# Fitting a nanobody to ribosome-binding factor A

The nanobody covers a patch of ribosome-binding factor A from Spirochaetota where a helix, a strand and neighbouring loops meet. The helix mixes charged, polar and hydrophobic side chains, the strand exposes backbone groups, and one loop offers an aromatic ring.

Target sequence: MNSSLRRQRLNRLICIEISKLLQKDLKDPRFDGEFITITRAEIKDDQKNADVFFTVLDHKKKKKIAEAFNSASAFIMRRLADVIKIRYIPVLHFFYDHDLKEADRIVDIINKEAKG

Starting nanobody: DVQLVESGGGLVQAGGSLRLSCAASGFTDDTYALYWGRQAPGKGREWVSGIQWIKGTTAYASSVKGRFTISRDNAKNTLYLQMNNLKPEDTALYYCVKPDPGDGPERAMTDDSTYWGQGTQVTVSS

Computed backbone of the complex, before any changes:
């Protein structure tokens, strides 16, 4: 069984569900009025930690938004546990996505091979 | 499948206004933003504006901020772009965009997975 494909599917699911929470349930005023995109998630090799990456259109806000996400990480994990059917929800660490274009290109190449 | 149908384009003199509409259907659970994009002849696609579908947060490219207003009517699944004080450089094919999850403004303009409408032409004469 290909664990890489399973991890990729879970990464996408985490990304999607956090995006939904951001629009509906995350109430921290630091998010108000900011156009934020959750770009990707990476479950670490220990499967107990995950990095979650975001962009914000007003790039001056990137540190403030990262702080808001990381302060909410326990809440986010509890909400993910309600919807994701895995044994453990990894601990989430949020970062601004500095290398979006290069990371996107590499992921696109991998996904094309996997769909084959 | 997602369908996006734009209307409201036309020929207008500089300084004028137009209101674009995008009738949208076939949304899935992962629809949480819609964008307006445009493409002038011989140029790449440019993100113009976006709205977060549930929360309603709006954003604009610097070139149109203060002149364009994005809005939506959730009951009709319709996205709008009010364009005021139009300039010749606004001449382009305008289309509405449903980005893939994880695609912000820049990536959505180049991602092959993005859903695009057929577009509506806006031509601004001097």
């Amino acid at each position: 069984m290909n664990s890489s494909l399973r991890r990729q599917r879970l990464n996408r699911l985490i990304c999607i569900e956090i995006s939904k929470l951001l629009q509906k349930d995350l109430k921290d005023p630091r998010f108000d009025g900011e156009f934020i995109t959750i770009t990707r998630a990476e479950i670490k090799d220990d499967q107990k930690n995950a990095d979650v990456f975001f962009t914000v259109l007003d790039h001056k806000k990137k540190k403030k938004i990262a702080e808001a996400f990381n302060s909410a990480s326990a809440f986010i994990m509890r909400r993910l546990a309600d919807v994701i059917k895995i044994r453990y929800i990894p601990v989430l660490h949020f970062f601004y996505d500095h290398d979006l274009k290069e990371a996107d290109r590499i992921v696109d190449i991998i996904n094309k091979e996997a769909k084959g | 499948d997602v369908q996006l149908v734009e209307s409201g384009g036309g020929l207008v003199q500089a300084g004028g206004s137009l209101r674009l509409s995008c009738a949208a259907s076939g949304f899935t659970d992962d629809t949480y933003a819609l964008y307006w994009g445009r493409q002038a002849p011989g140029k790449g696609r440019e993100w113009v504006s976006g709205i977060q579908w549930i929360k309603g947060t709006t954003a604009y490219a610097s070139s149109v901020k203060g002149r364009f207003t994005i809005s939506r009517d959730n009951a009709k699944n319709t996205l709008y772009l009010q364009m005021n004080n139009l300039k010749p450089e606004d001449t382009a094919l305008y289309y509405c965009v449903k980005p893939d999850p994880g695609d912000g403004p820049e990536r959505a303009m180049t991602d092959d997975s993005t859903y695009w409408g057929q577009g509506t032409q806006v031509t601004v004469s001097s």

Every structure and outcome here is a computed prediction, untested by experiment. Residues are numbered sequentially along each chain, without an antibody numbering scheme.

At the start, binder Tyr32, Ile54 and Lys55 hydrogen bond through their backbones to target Gln23. Binder Tyr35, Gln52 and Ala59 gather around target Phe35, while binder Pro101 rests on target Ile16. Each mutant is made from the working design, the best so far, and compared with it.

## Thr57Tyr

Q: What does Thr57Tyr do in CDR2?

A: The modelled interaction gets weaker. Threonine rests on target Gly33, whereas tyrosine also reaches target Asp32 and hydrogen bonds to the Gly33 backbone. However, the nanobody shifts, and its Gln52 loses a hydrogen bond to the backbone of target Ile36. Accommodating the ring may cost more than it gains.

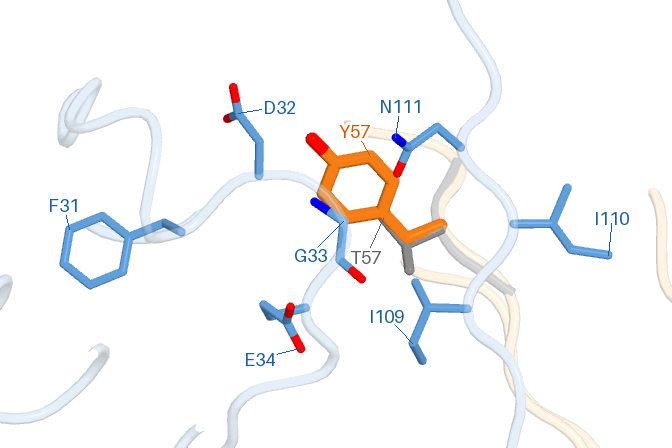
Thr57Tyr near target Asp32 and Gly33, with the old binder laid onto the new pose, the old side chain gray, the new one orange and target residues blue. Throughout, dashed lines are the polar contacts of just the one model drawn; a bond that most other predictions lack is treated as absent in the text.

## Lys55Ile

Q: How does Lys55Ile, a hydrophobic substitution in CDR2, fare?

A: Predicted binding is reduced. Isoleucine still lies against target Gln23, but the backbone hydrogen bond to it disappears and the pose moves. Branching close to the backbone may suit this loop poorly.

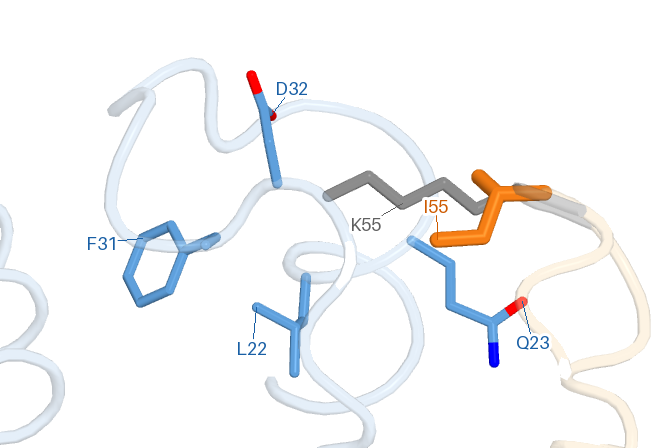
Lys55Ile beside target Leu22, Gln23 and Phe31.

## Lys55Thr

Q: What about the smaller, polar side chain of Lys55Thr?

A: This mutant is predicted to bind more weakly. Again the pose shifts, keeping the packing against target Gln23 but losing the hydrogen bond. Threonine branches as isoleucine does, which suggests that shape matters here more than polarity.

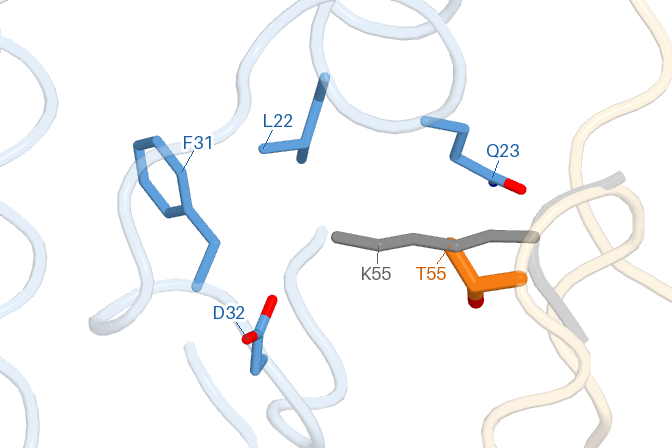
Lys55Thr beside target Leu22, Gln23 and Phe31.

## Asp103His

Q: Does removing a negative charge from CDR3 with Asp103His matter?

A: Predicted binding is essentially unchanged, so aspartate stays. Either residue only grazes target Thr37. The pose shifts and binder Tyr32 leaves target Ser19, apparently at little cost.

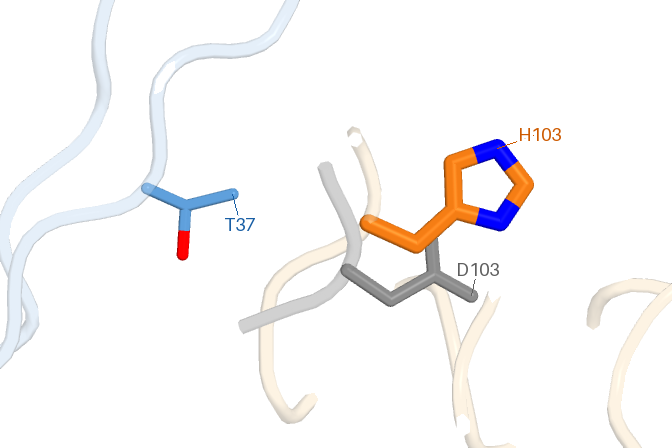
Asp103His near target Thr37.

## Arg107Asn

Q: And if Arg107Asn removes a positive charge from CDR3?

A: The modelled interaction stays about as strong, and the substitution is not kept. Arginine skims target Thr39 and Leu100, while asparagine settles against Leu100 in a shifted pose. A closer contact need not bring a net gain.

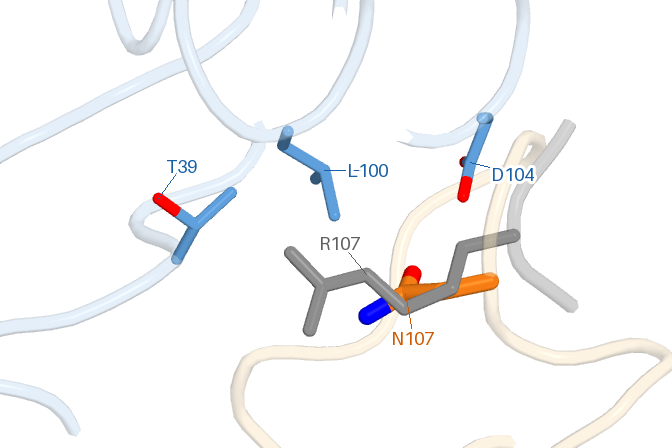
Arg107Asn with target Thr39, Leu100 and Asp104.

## Asp29Trp

Q: What follows when Asp29Trp puts a large aromatic group in CDR1?

A: Predicted binding is about the same. Aspartate's light contact with target Lys20 gives way to tryptophan packing against target Ile16. The hydrophobic contact may simply offset a lost charge attraction. The starting sequence remains the working design.

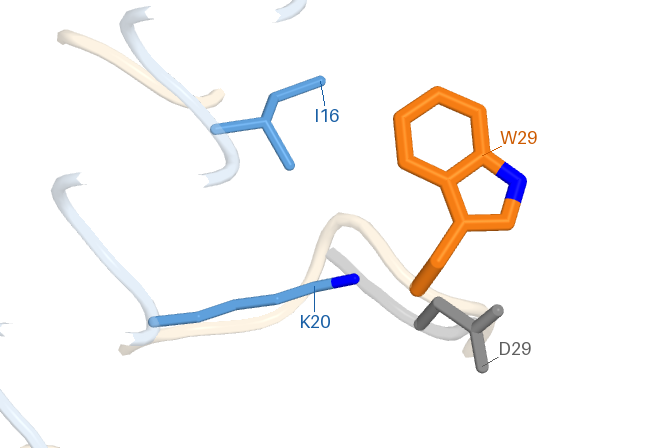
Asp29Trp with target Ile16 and Lys20.

## Ile54Arg

Q: How does CDR2 respond to Ile54Arg?

A: The modelled interface improves, and this mutant becomes the working design. Like isoleucine, arginine lies against target Gln23 and Lys24, with a backbone hydrogen bond to Gln23. Its neighbours change: binder Thr31 gains a backbone bond to Gln23 and meets Lys24, while binder Tyr32 and Lys55 lose their bonds to Gln23. The benefit may come from this rearrangement, since arginine forms no salt bridge.

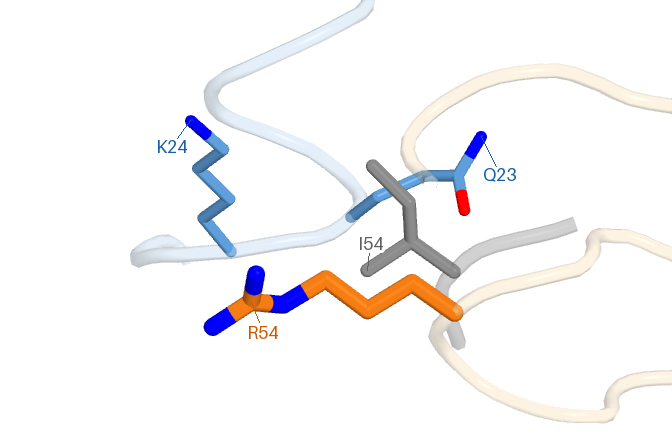
Ile54Arg with target Gln23 and Lys24.

## Asp103Pro

Q: What is the effect of stiffening CDR3 with Asp103Pro?

A: The modelled interaction gets weaker. Proline brushes target Thr37 as aspartate does, and binder Gly102 even gains a backbone hydrogen bond with target Ile38. The contacts do not explain the loss, though proline may strain the loop.

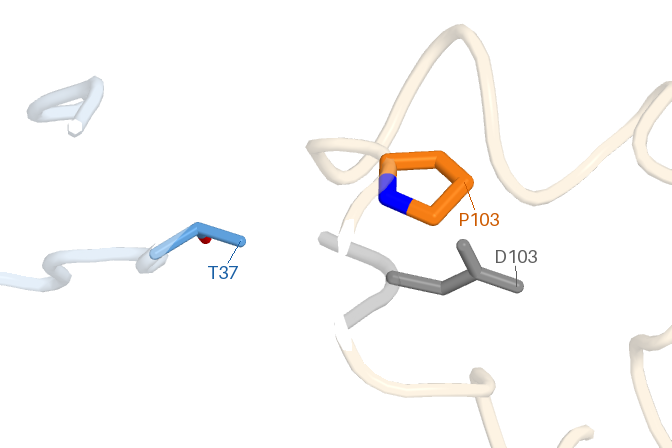
Asp103Pro near target Thr37.

## Lys55Tyr

Q: What happens when Lys55Tyr brings a ring into CDR2?

A: Predicted binding is sharply reduced. In the working design, this lysine only lightly contacts target Leu22, Gln23 and Phe31. The mutant cannot be placed reliably on the target, so crowding by the ring is only a possible explanation.

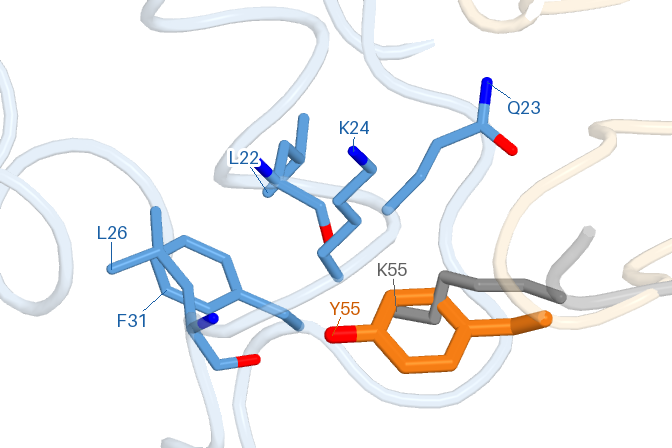
Lys55Tyr laid onto the earlier design's pose, near target Leu22, Gln23 and Phe31.

## Tyr32Pro and Tyr35Lys

Q: How do Tyr32Pro and Tyr35Lys act together in CDR1?

A: The modelled interface deteriorates greatly, leaving no trustworthy pose. Beforehand, binder Tyr32 grazes target Gln23 and binder Tyr35 leans on target Phe35. Lysine may forfeit aromatic packing and proline may distort the loop, but their effects cannot be separated.

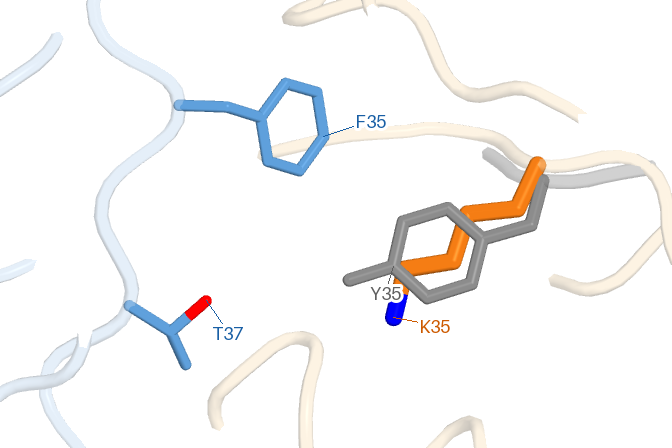
Tyr35Lys laid onto the earlier design's pose, near target Phe35 and Thr37.

## Thr57Tyr and Gly104Ser

Q: What comes of pairing Thr57Tyr in CDR2 with Gly104Ser in CDR3?

A: The mutant is predicted to bind far more weakly. Tyrosine again bonds to the backbone of target Gly33, but gives up threonine's contact with target Phe35. Serine, like glycine, stays at the fringe near target Thr37. As the pose shifts, binder Thr31 and Gln52 lose their hydrogen bonds, and framework Trp47 leaves target Leu57. This echoes Thr57Tyr alone, although serine may contribute.

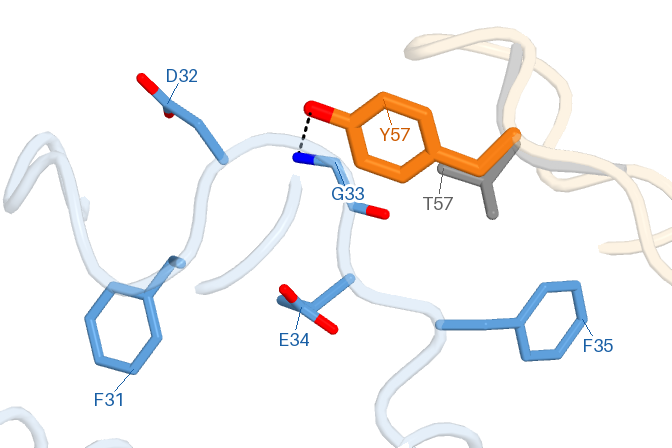
Thr57Tyr near target Asp32, Gly33 and Phe35, with the old binder laid onto the new pose.

## Tyr32Phe

Q: Does Tyr32Phe, which removes a hydroxyl from CDR1, make a difference?

A: Predicted binding is improved, and Phe32 joins Arg54 in the working design. Both rings make only glancing contact with target Gln23, so the contacts at this position leave the gain unexplained.

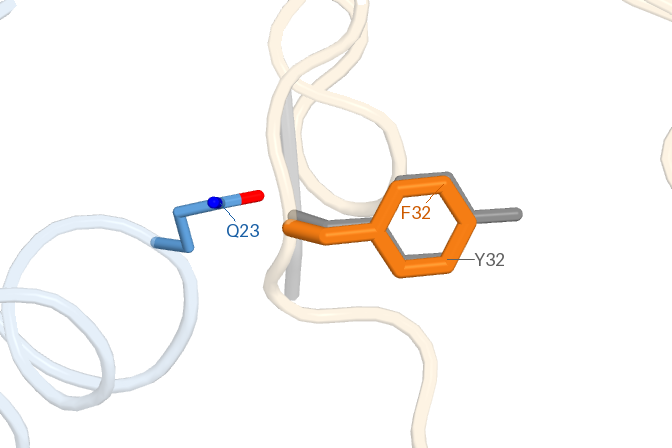
Tyr32Phe near target Gln23.

## Gly102Pro and Asp103Leu

Q: How does CDR3 take Gly102Pro together with Asp103Leu?

A: The modelled interaction gets much weaker. Glycine skims target Cys15 and the strand from Thr37 to Thr39, whereas proline sits against target Ser19. Leucine, like aspartate, hardly reaches Thr37. Elsewhere, binder Arg107 approaches target Arg40, and binder Thr57 leaves target Gly33. A reshaped loop and charge repulsion are plausible causes, but neither substitution is tested alone.

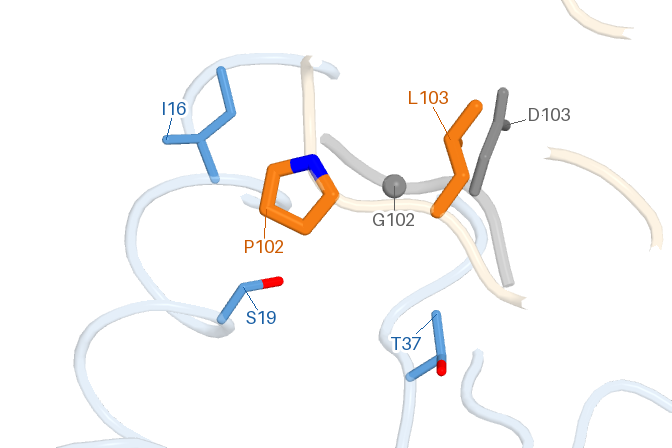
Gly102Pro and Asp103Leu near target Ile16, Ser19 and Thr37, with the old binder laid onto the new pose.

## Lys55Ser

Q: What does shortening a CDR2 side chain with Lys55Ser do?

A: Predicted binding is roughly unchanged, and lysine stays. The working design has by now regained the backbone hydrogen bond from Lys55 to target Gln23, and serine loses it while keeping the packing. Losing that bond therefore seems insufficient to explain the isoleucine and threonine results. Branching or bulk fits better, although the surrounding sequences differ.

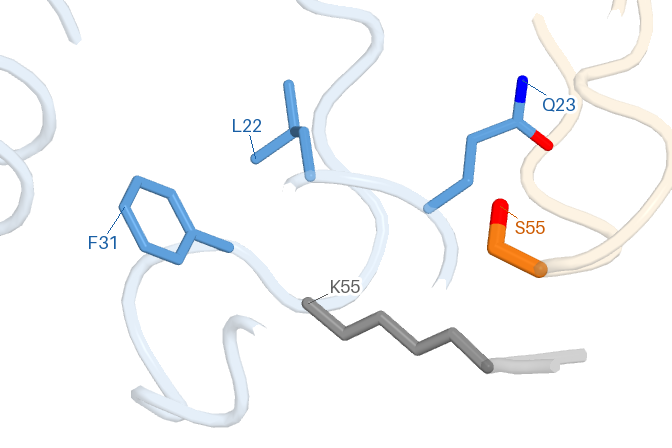
Lys55Ser beside target Leu22, Gln23 and Phe31.

## Arg54Tyr and Pro101Leu

Q: What results from Arg54Tyr in CDR2 combined with Pro101Leu in CDR3?

A: The mutant is predicted to bind more tightly, and both substitutions are kept. Tyrosine preserves arginine's contacts with target Gln23 and Lys24. Leucine trades proline's backbone hydrogen bond to target Arg12 for packing along the target helix, against Arg12, Cys15 and Ile16. Binder Asp100 loses a salt bridge to Arg12, while binder Asp30 gains one to Lys24. Burying more of the helix may help, but the credit belongs to the pair.

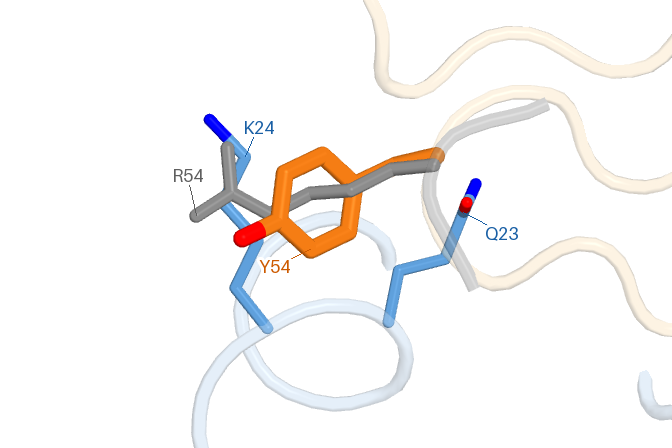
Arg54Tyr with target Gln23 and Lys24.

## The design with Tyr32Phe, Ile54Tyr and Pro101Leu

The best design overall carries these three substitutions. It is predicted to bind far more tightly than the starting nanobody, with a confidently modelled interface.

Final sequence: DVQLVESGGGLVQAGGSLRLSCAASGFTDDTFALYWGRQAPGKGREWVSGIQWYKGTTAYASSVKGRFTISRDNAKNTLYLQMNNLKPEDTALYYCVKPDLGDGPERAMTDDSTYWGQGTQVTVSS

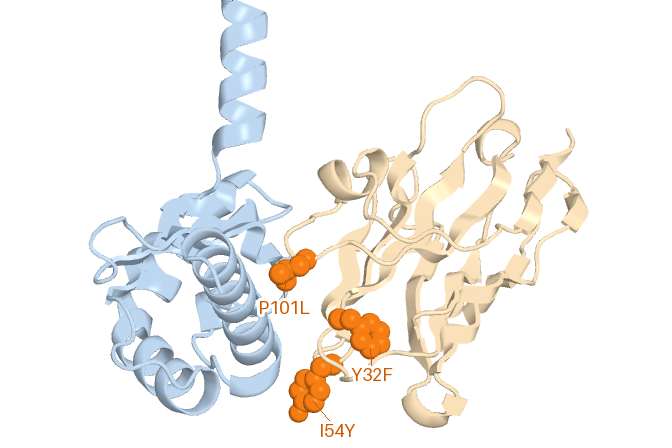
The final complex, with the target pale blue, the binder pale orange and the side chains that differ from the start as orange spheres.

## What this target wants from a binder

Along the target helix, the predictions favor backbone hydrogen bonds to Gln23, supplied by binder Thr31, Tyr54 and Lys55. Acidic side chains at binder positions 29 and 30 pair with target Lys20 and Lys24, although tryptophan is tolerated at 29. Phenylalanine is preferred at binder position 32, as is tyrosine at 54 combined with hydrophobic leucine at 101.

Beside the helix, the favored designs keep binder Tyr35, Gln52 and the small Thr57 and Ala59 around target Phe35. The polar side chain of Gln52 bonds to the backbone of target Ile36, and framework Trp47 covers target Leu57.

In the binder, the predictions favor unbranched lysine or serine at 55 over isoleucine, threonine or tyrosine. They argue against tyrosine at 57, proline at 103, and the pairs Tyr32Pro with Tyr35Lys and Gly102Pro with Asp103Leu. Weigh any new contact against what it displaces elsewhere in the modelled interface.